# Mutating a nanobody against an ABM domain-containing protein

The target is an ABM domain-containing protein from Methanobacteriaceae.

Target sequence, possibly a single domain of the protein: MIIVNATITAKPGKRDELISKSQDLIKATRLEPGCISYNLYASTEDEDALVMIEQWENKEVLDTHMQTEHFKAFGVAIGDILAEELGIDLYSAEKV

Starting nanobody, numbered sequentially like the target: DVQLVESGGGLVQPGGSLRLSCAYSGSISYFYPIDWYRQAPGKERELVAGIRRKYFDQADSTNYADSVKGRFTISRDSAKNTVYLQMNSLKPEDTAVYYCNARRRSGFKKYDYWGQGTQVTVSS

Structure prediction before any mutation:
Amino acid sequence: MIIVNATITAKPGKRDELISKSQDLIKATRLEPGCISYNLYASTEDEDALVMIEQWENKEVLDTHMQTEHFKAFGVAIGDILAEELGIDLYSAEKV
Amino acid sequence: DVQLVESGGGLVQPGGSLRLSCAYSGSISYFYPIDWYRQAPGKERELVAGIRRKYFDQADSTNYADSVKGRFTISRDSAKNTVYLQMNSLKPEDTAVYYCNARRRSGFKKYDYWGQGTQVTVSS
């Protein structure tokens, strides 16, 4: 199982716009073969900080996800409202 | 737990070439920068070149200091966990200790990792 933590820093005042623009990505991604879970969370302490927490069956399905039209469209849609590039942490994990 | 080890430095004549290697251990995301810096005696450490993979483009991006553009090339061999700096047309002003740097994130925490450096001396 692959776990992805994608940390997102929105420009000041852009958090709600980022959340709104992520809805189509989330819906389409959850339908992808090998997507176990795909959820966006907002920080309770930093109004500009969010994380996408993702679970994928393997690295191959994650690589396929990053080539989809809904993934690329999201990158285009949010490019102007990010304060910095995403922080991407990948883990090989097994449920205990 | 990330370690960086530079190698390939030495003494070279003006106009010569060297290839520096930065071998890294531990998990380093391609989406974080791996950079070469240099520090000449009595000067501040300066960025020379950097490499990263942009997340939404899935393509490698490189950047260079103006003083080395067209002479230096940064590249990555992911199978060997190594980043290279090919230095061509070397000049006396390229004399410095060269450092490899990796900027890693874990969540919103940011970490810098530095190698010990490798000496490059360009001397006529």
């Amino acid at each position: 199982m692959i776990i992805v933590n994608a940390t997102i820093t929105a420009k000041p005042g852009k958090r709600d716009e980022l959340i709104s623009k992520s809805q189509d990505l989330i819906k389409a991604t959850r339908l992808e073969p090998g997507c176990i879970s795909y959820n966006l969370y907002a920080s309770t302490e930093d109004e500009d900080a969010l994380v996408m927490i993702e679970q994928w069956e393997n690295k191959e399905v994650l690589d396929t996800h990053m080539q989809t039209e809904h993934f690329k469209a999201f990158g285009v849609a949010i490019g102007d409202i990010l304060a910095e590039e995403l922080g991407i942490d990948l883990y090989s994990a097994e449920k205990v | 737990d990330v370690q960086l080890v530079e190698s390939g430095g030495g003494l070279v004549q003006p106009g010569g070439s060297l290839r520096l290697s930065c071998a890294y251990s531990g998990s380093i995301s391609y989406f974080y920068p791996i950079d070469w810096y240099r520090q000449a005696p009595g000067k501040e450490r300066e960025l020379v070149a950097g490499i990263r993979r942009k997340y939404f483009d899935q393509a490698d991006s490189t950047n260079y200091a103006d003083s080395v553009k067209g002479r230096f090339t940064i590249s990555r061999d992911s199978a060997k966990n190594t980043v290279y700096l090919q230095m061509n047309s070397l000049k006396p002003e390229d004399t410095a200790v060269y450092y490899c740097n990796a900027r890693r994130r874990s969540g919103f925490k940011k970490y810098d990792y530095w190698g010990q450096g490798t000496q490059v001396t360009v001397s006529s």

All structures and binding effects here are computed predictions, not laboratory measurements.

## CDR3 and the target's acidic residues

Candidate 1 carries S29→M + R105→K + F108→S + K110→F and is predicted to stick to the target about as well as its parent, the starting nanobody. In CDR1, M29 gains a contact with target L90. In CDR3, K105 keeps arginine's salt bridge to target E84 but not its hydrogen bonds, S108 gives up the packing on target T7 and A49, and F110 loses lysine's salt bridge to E84. A new hydrogen bond from binder S106 to target D89 may offset some of these losses. The parent stays.

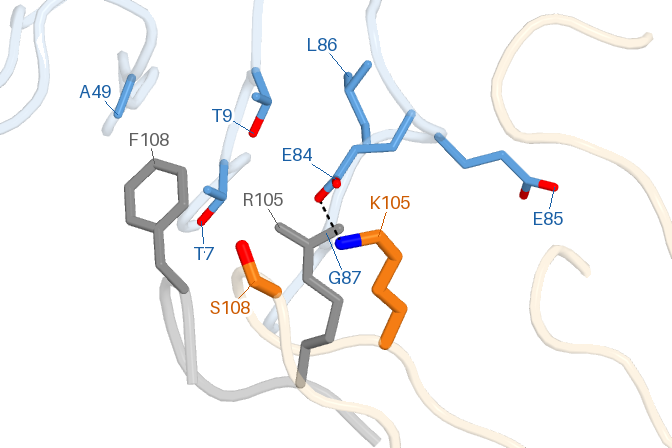
R105→K and F108→S near target T7, A49 and E84, with old side chains in gray, new ones in orange and target residues in blue. Here and below, any dashes link polar atoms that lie close in one sampled model; a bond that most other predictions lack is treated as absent in the text.

Candidate 2, R52→K + R104→I + R105→K + G107→D, is flagged for a predicted affinity gain. In CDR2, K52 preserves the salt bridge to target E85. K105 still pairs with target E84 and hydrogen-bonds to T9 instead of T7, so lysine supplies the charge this acidic loop seems to favor. Position 104 has no stable contact before or after. D107 loses glycine's backbone hydrogen bonds to target T7 and D89, while binder S106 picks up D89. No single mutation can be credited, and all four pass into the new parent.

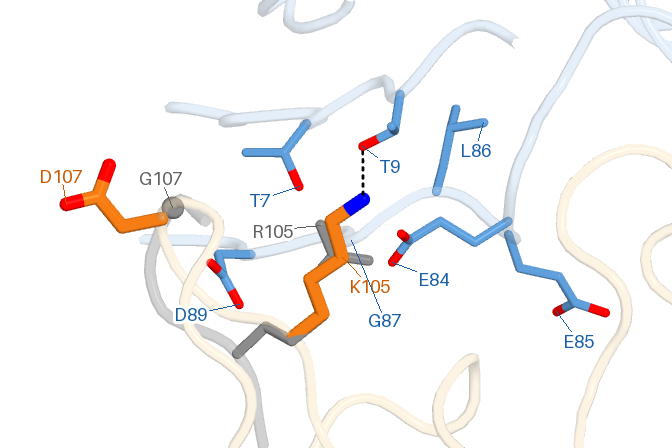
R105→K and G107→D beside target T7, T9, E84 and D89.

## CDR1, CDR2 and the hydrophobic patch

For candidate 3, the calculations indicate that S29→N + F31→Y + K54→D is roughly neutral toward complex formation. Where serine only grazed target I88, the amide of N29 hydrogen-bonds to its backbone. Y31 keeps phenylalanine's contact with I88 but loses target M66, and position 54 stays clear of the target. The small gain and loss may cancel. The parent is unchanged.

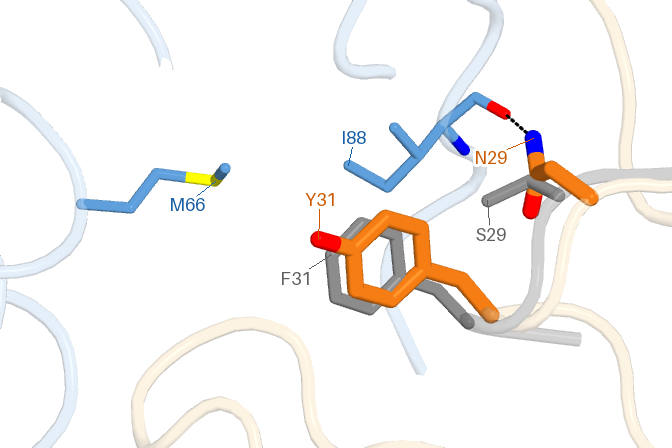
F31→Y and S29→N with target M66 and I88.

Candidate 4, bearing Y55→H + F56→Y + S106→D + F108→Q, is expected to stick far worse than the parent and is dropped. It has no reliable pose, so only the old contacts offer clues. Binder Y55 lies against target M66, F71, L86 and I88, and binder F56 against F71, F74, G75, I78 and L86. Extra polarity probably suits this hydrophobic patch poorly. The mutations also make position 108 polar and replace the hydrogen-bonding partner of target D89 with another acid.

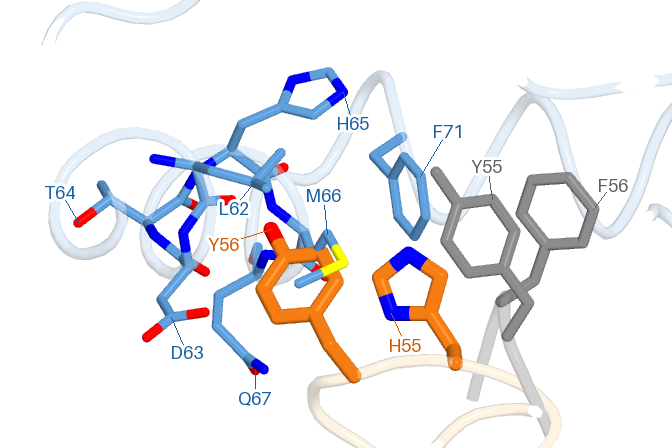
F56→Y and Y55→H laid onto the parent's pose, with target L62 through Q67 and F71.

Candidate 5, Y55→F + K105→F + S106→E + F108→Y, draws a flag for a large predicted affinity loss and is set aside. Its placement on the target is too uncertain to read. The changes at 55 and 108 only remove or add a hydroxyl. More suspect are F105, which cannot form a salt bridge with target E84, and E106, which could repel target D89.

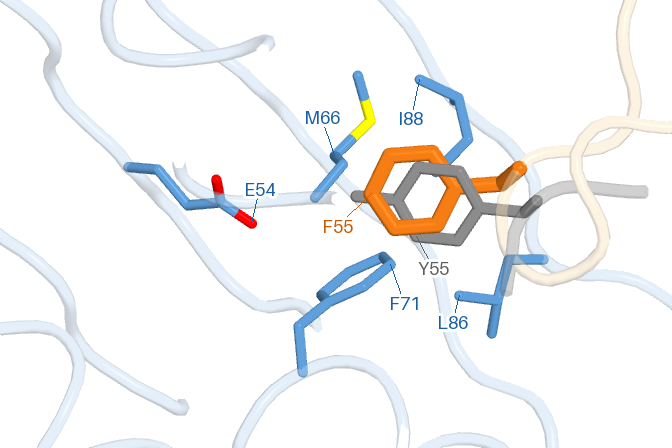
Y55→F among target E54, M66, F71, L86 and I88.

In candidate 6, S29→D + Q58→N + S106→E is computed to disfavor complex formation strongly, and the parent stays. Again there is no trustworthy pose. Binder Q58 rests on target M66, which the shorter asparagine might not reach, while S29 has little contact to lose. An acid at 106 is common to this candidate and the previous two, making repulsion from target D89 a plausible shared cause.

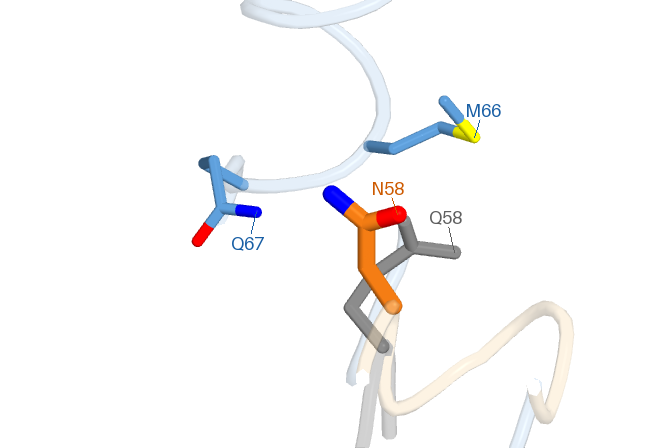
Q58→N next to target M66 and Q67.

Candidate 7, with S29→N + F31→Y + Y32→N, is predicted to stick better than the parent and replaces it. N29 bonds to the backbone of target I88, and Y31 lies against that residue, as in candidate 3. N32 gives up tyrosine's hydrogen bonds to target I88 and D89 and makes no lasting contact of its own. The contacts do not explain the gain. Comparison with candidate 3 points toward Y32→N, though that candidate also carried K54→D.

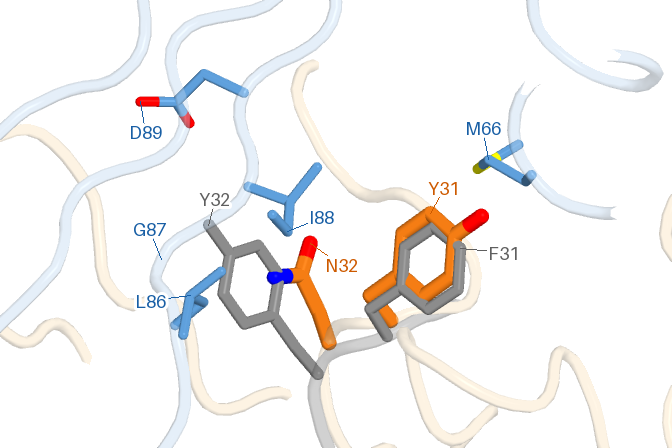
F31→Y and Y32→N near target M66, I88 and D89.

## The CDR loops along the target's strands

Candidate 8, Y30→Q + Y55→N + S106→D + D107→W, is flagged for a steep predicted drop in affinity and is not kept. N55 hydrogen-bonds to the backbone of target L86 but abandons the ring's contacts with M66, F71 and I88. D106 sits close to target D89, negative against negative, and binder K105 loses its bond to T9. W107 adds packing on target N5, T7 and V51 along with backbone hydrogen bonds, and Q30 just brushes target K59. These additions apparently cannot make up for the uncovered patch and the charge conflict.

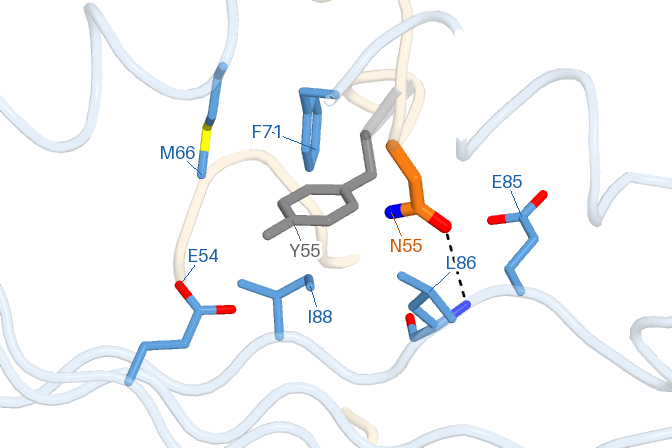
Y55→N with target M66, F71, L86 and I88.

The calculations for candidate 9 indicate that Y30→F + Y31→K + F108→Q weighs heavily against complex formation, so the parent stands. No dependable pose emerges. Binder Y30 has no stable contact, but Y31 covers target I88 and F108 covers target T7, A49 and L50. Replacing both rings with flexible polar chains probably gives up useful nonpolar contact.

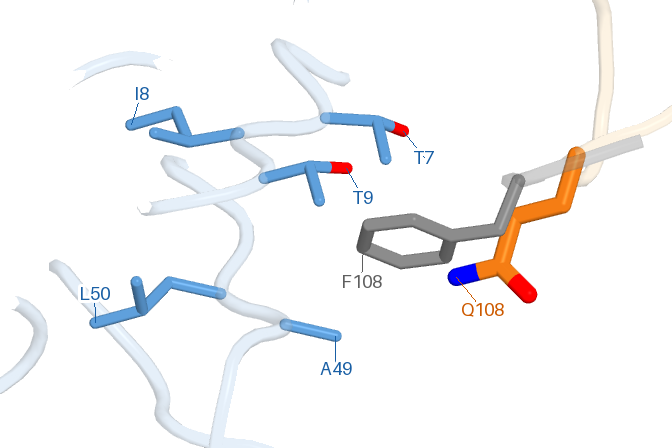
F108→Q beside target T7, A49 and L50.

Candidate 10, bearing Y30→I + D112→E, is modelled as sticking better than the parent and becomes the new parent. Neither the CDR1 position nor the CDR3 position holds a steady contact with the target, before or after. The only addition is that binder K52 now lies against target E85, its salt-bridge partner. An indirect effect on loop shape is possible, but the contacts leave the cause open.

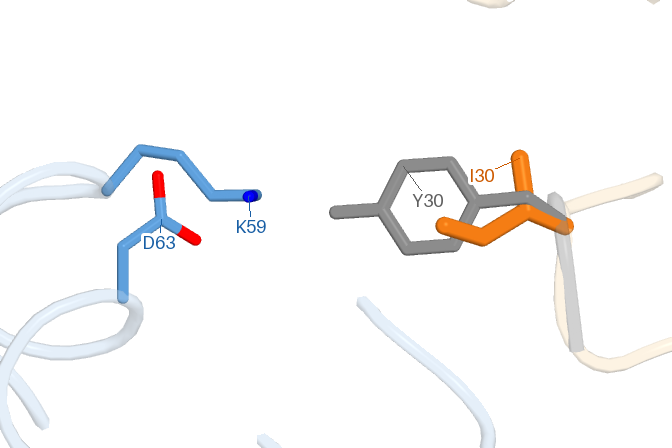
Y30→I with target K59 and D63.

Candidate 11, N32→Y + F108→Y, is flagged for a predicted affinity loss and is discarded. Y32 recovers its hydrogen bonds to target I88 and D89. Y108 keeps the ring's packing and adds hydrogen bonds to the backbone of target L50 and V51. However, binder D107 now lies near the like charge of target D89. That repulsion, or the cost of stripping water from polar groups, may outweigh the new bonds. The result agrees with candidate 7 in favoring N32, without isolating it.

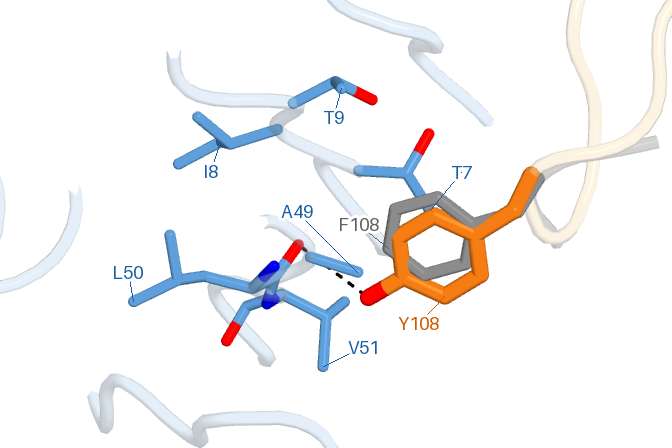
F108→Y against target T7, A49, L50 and V51.

## The helical face and the CDR3 tip

For candidate 12, Y31→L + F56→V + S106→R + F108→M is calculated to disfavor the complex sharply, and nothing is carried forward. The pose is unresolved. Valine is probably too short to span the surface that binder F56 covers, including helical target residues F71, F74, G75 and I78. The rings at 31 and 108 go as well. R106 could in principle pair with target D89, but it is much bulkier than serine and does not rescue this combination.

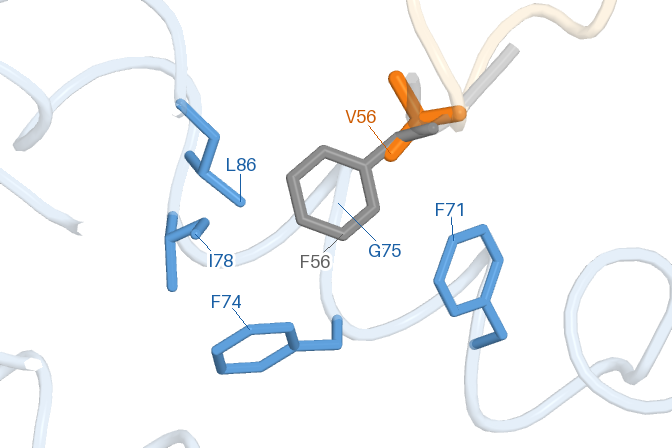
F56→V laid onto the parent's pose, with target F71, F74, G75, I78 and L86.

Candidate 13, with F56→M + D107→N + F108→L + K110→L, is expected to stick much more weakly than the parent, which stays. M56 keeps most of phenylalanine's contacts but misses target I78, and L108 misses target L50. N107 makes only glancing contact, much as aspartate did. L110 forfeits the salt bridge to target E84, and binder K52 loses its bridge to E85. Thinner packing and weaker charge pairing probably add up, despite new contacts from binder N29 and K54.

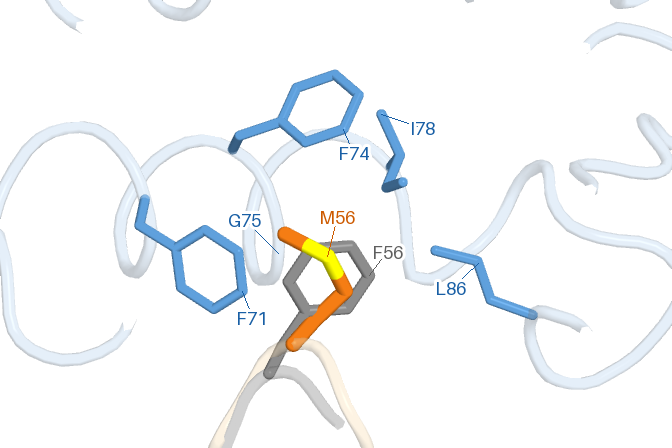
F56→M among target F71, F74, G75, I78 and L86.

Candidate 14, Y31→I + Q58→M + D107→L, earns a flag for a large predicted affinity loss and is dropped. I31 still meets target I88, but M58 only skims target M66, where glutamine packed. L107 gains target N5 and V51 and a backbone hydrogen bond to D89. Meanwhile the unmutated binder F108 comes away from target T7, A49 and L50. A bulky hydrophobic residue at 107 may shift the loop at its neighbor's expense.

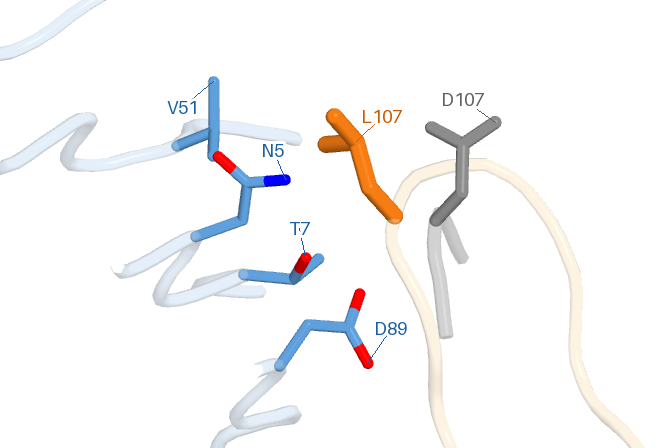
D107→L near target N5, T7, V51 and D89.

In candidate 15, the calculations place Y31→R + Y55→S + F56→I + K105→F firmly against complex formation, and the parent is retained. The model finds no convincing pose. Both CDR2 rings leave the hydrophobic patch, and a charged chain replaces the ring on target I88. F105 can reproduce neither lysine's salt bridge to target E84 nor its side-chain hydrogen bonding. Any of these changes could contribute.

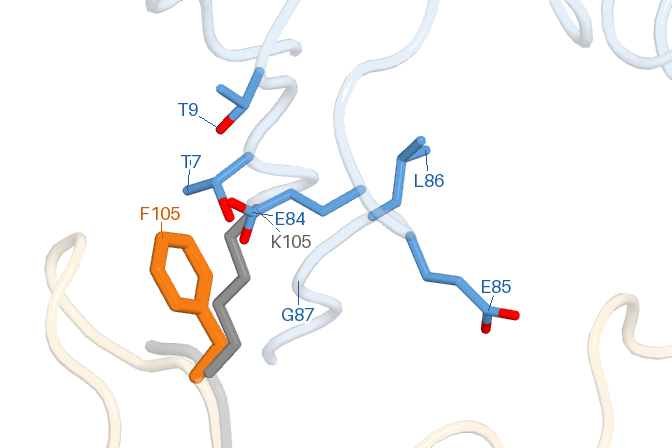
K105→F laid onto the parent's pose, with target T7, T9, E84 and E85.

Candidate 16, bearing Y55→L + D107→N + F108→G, is predicted to stick worse than the parent and is not adopted. L55 reaches the same target residues as tyrosine, and N107 gains a backbone hydrogen bond to target D89. G108 retains only a faint touch on target T7, and binder F56 slips off I78. The decline is milder than in the other candidates mutated at 55, perhaps because leucine keeps the patch covered, though the accompanying mutations differ.

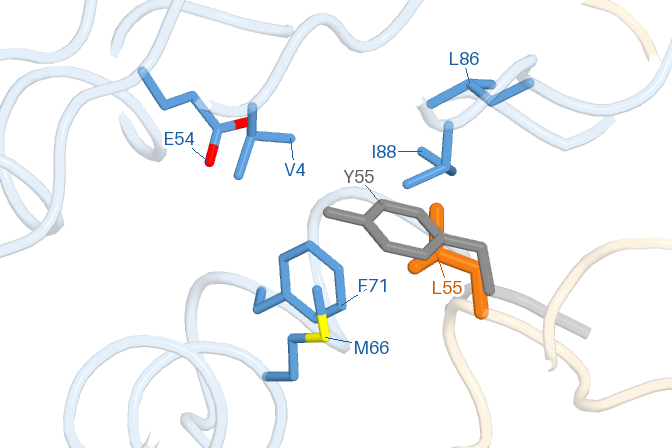
Y55→L among target M66, F71, L86 and I88.

Candidate 17, K54→D + D57→T + I104→E + D107→G, is flagged as making little predicted difference to affinity, so the parent stays. Binder positions 54 and 57 remain out of steady contact. G107 regains a backbone hydrogen bond to target D89, but E104 brings a negative charge near that same residue, and binder F108 loses target L50. These effects may balance.

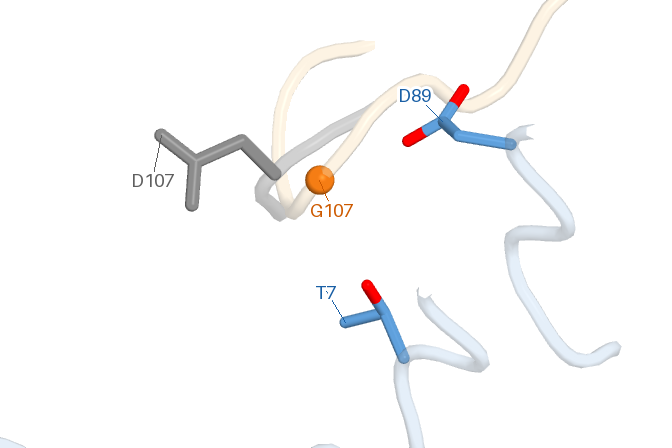
D107→G beside target T7 and D89.

## The interface as a whole

The best design overall is candidate 10, which accumulates S29→N + Y30→I + F31→Y + Y32→N + R52→K + R104→I + R105→K + G107→D + D112→E. It is predicted to bind far better than the starting nanobody, with moderate confidence in the modelled interface.

Final sequence: DVQLVESGGGLVQPGGSLRLSCAYSGSINIYNPIDWYRQAPGKERELVAGIKRKYFDQADSTNYADSVKGRFTISRDSAKNTVYLQMNSLKPEDTAVYYCNARIKSDFKKYEYWGQGTQVTVSS

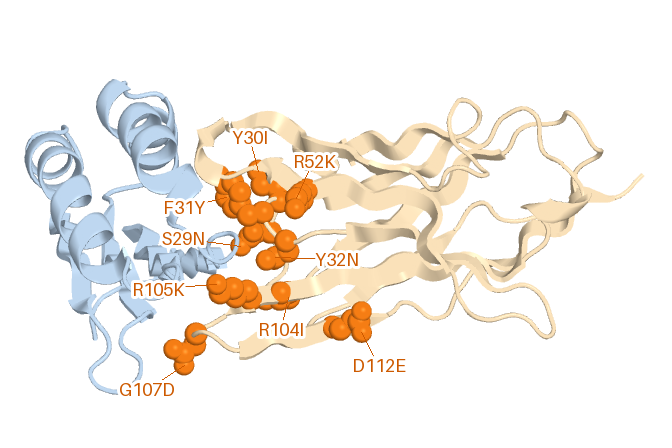
The whole final complex, with the target in pale blue, the binder in pale orange and side chains that differ from the start as orange spheres.

Because the mutations come in groups, the preferences at single positions are inferences. The predictions favor large hydrophobic side chains on the patch formed by target M66, F71, F74, I78, L86 and I88, ideally binder Y55 and F56, with Q58 against M66. They also favor an aromatic ring at binder 31 on target I88, with N29 bonding to that residue's backbone. F108 suits target T7, A49 and L50, although candidate 1 absorbs its loss.

At the acidic loop, the predictions favor positive charges: binder K52 for target E85, and K105 and K110 for E84, with K110 apparently more dispensable. Target D89 seems best served by the small, neutral hydroxyl of binder S106.

The predictions argue against charged residues at binder 106, especially acids, against bulky hydrophobic residues at 107, and against smaller or more polar side chains at 55 and 56. Extra hydrogen bonds alone are no reason to keep a mutation, since the preferred designs carry N32 even though tyrosine there bonds to the target and asparagine does not.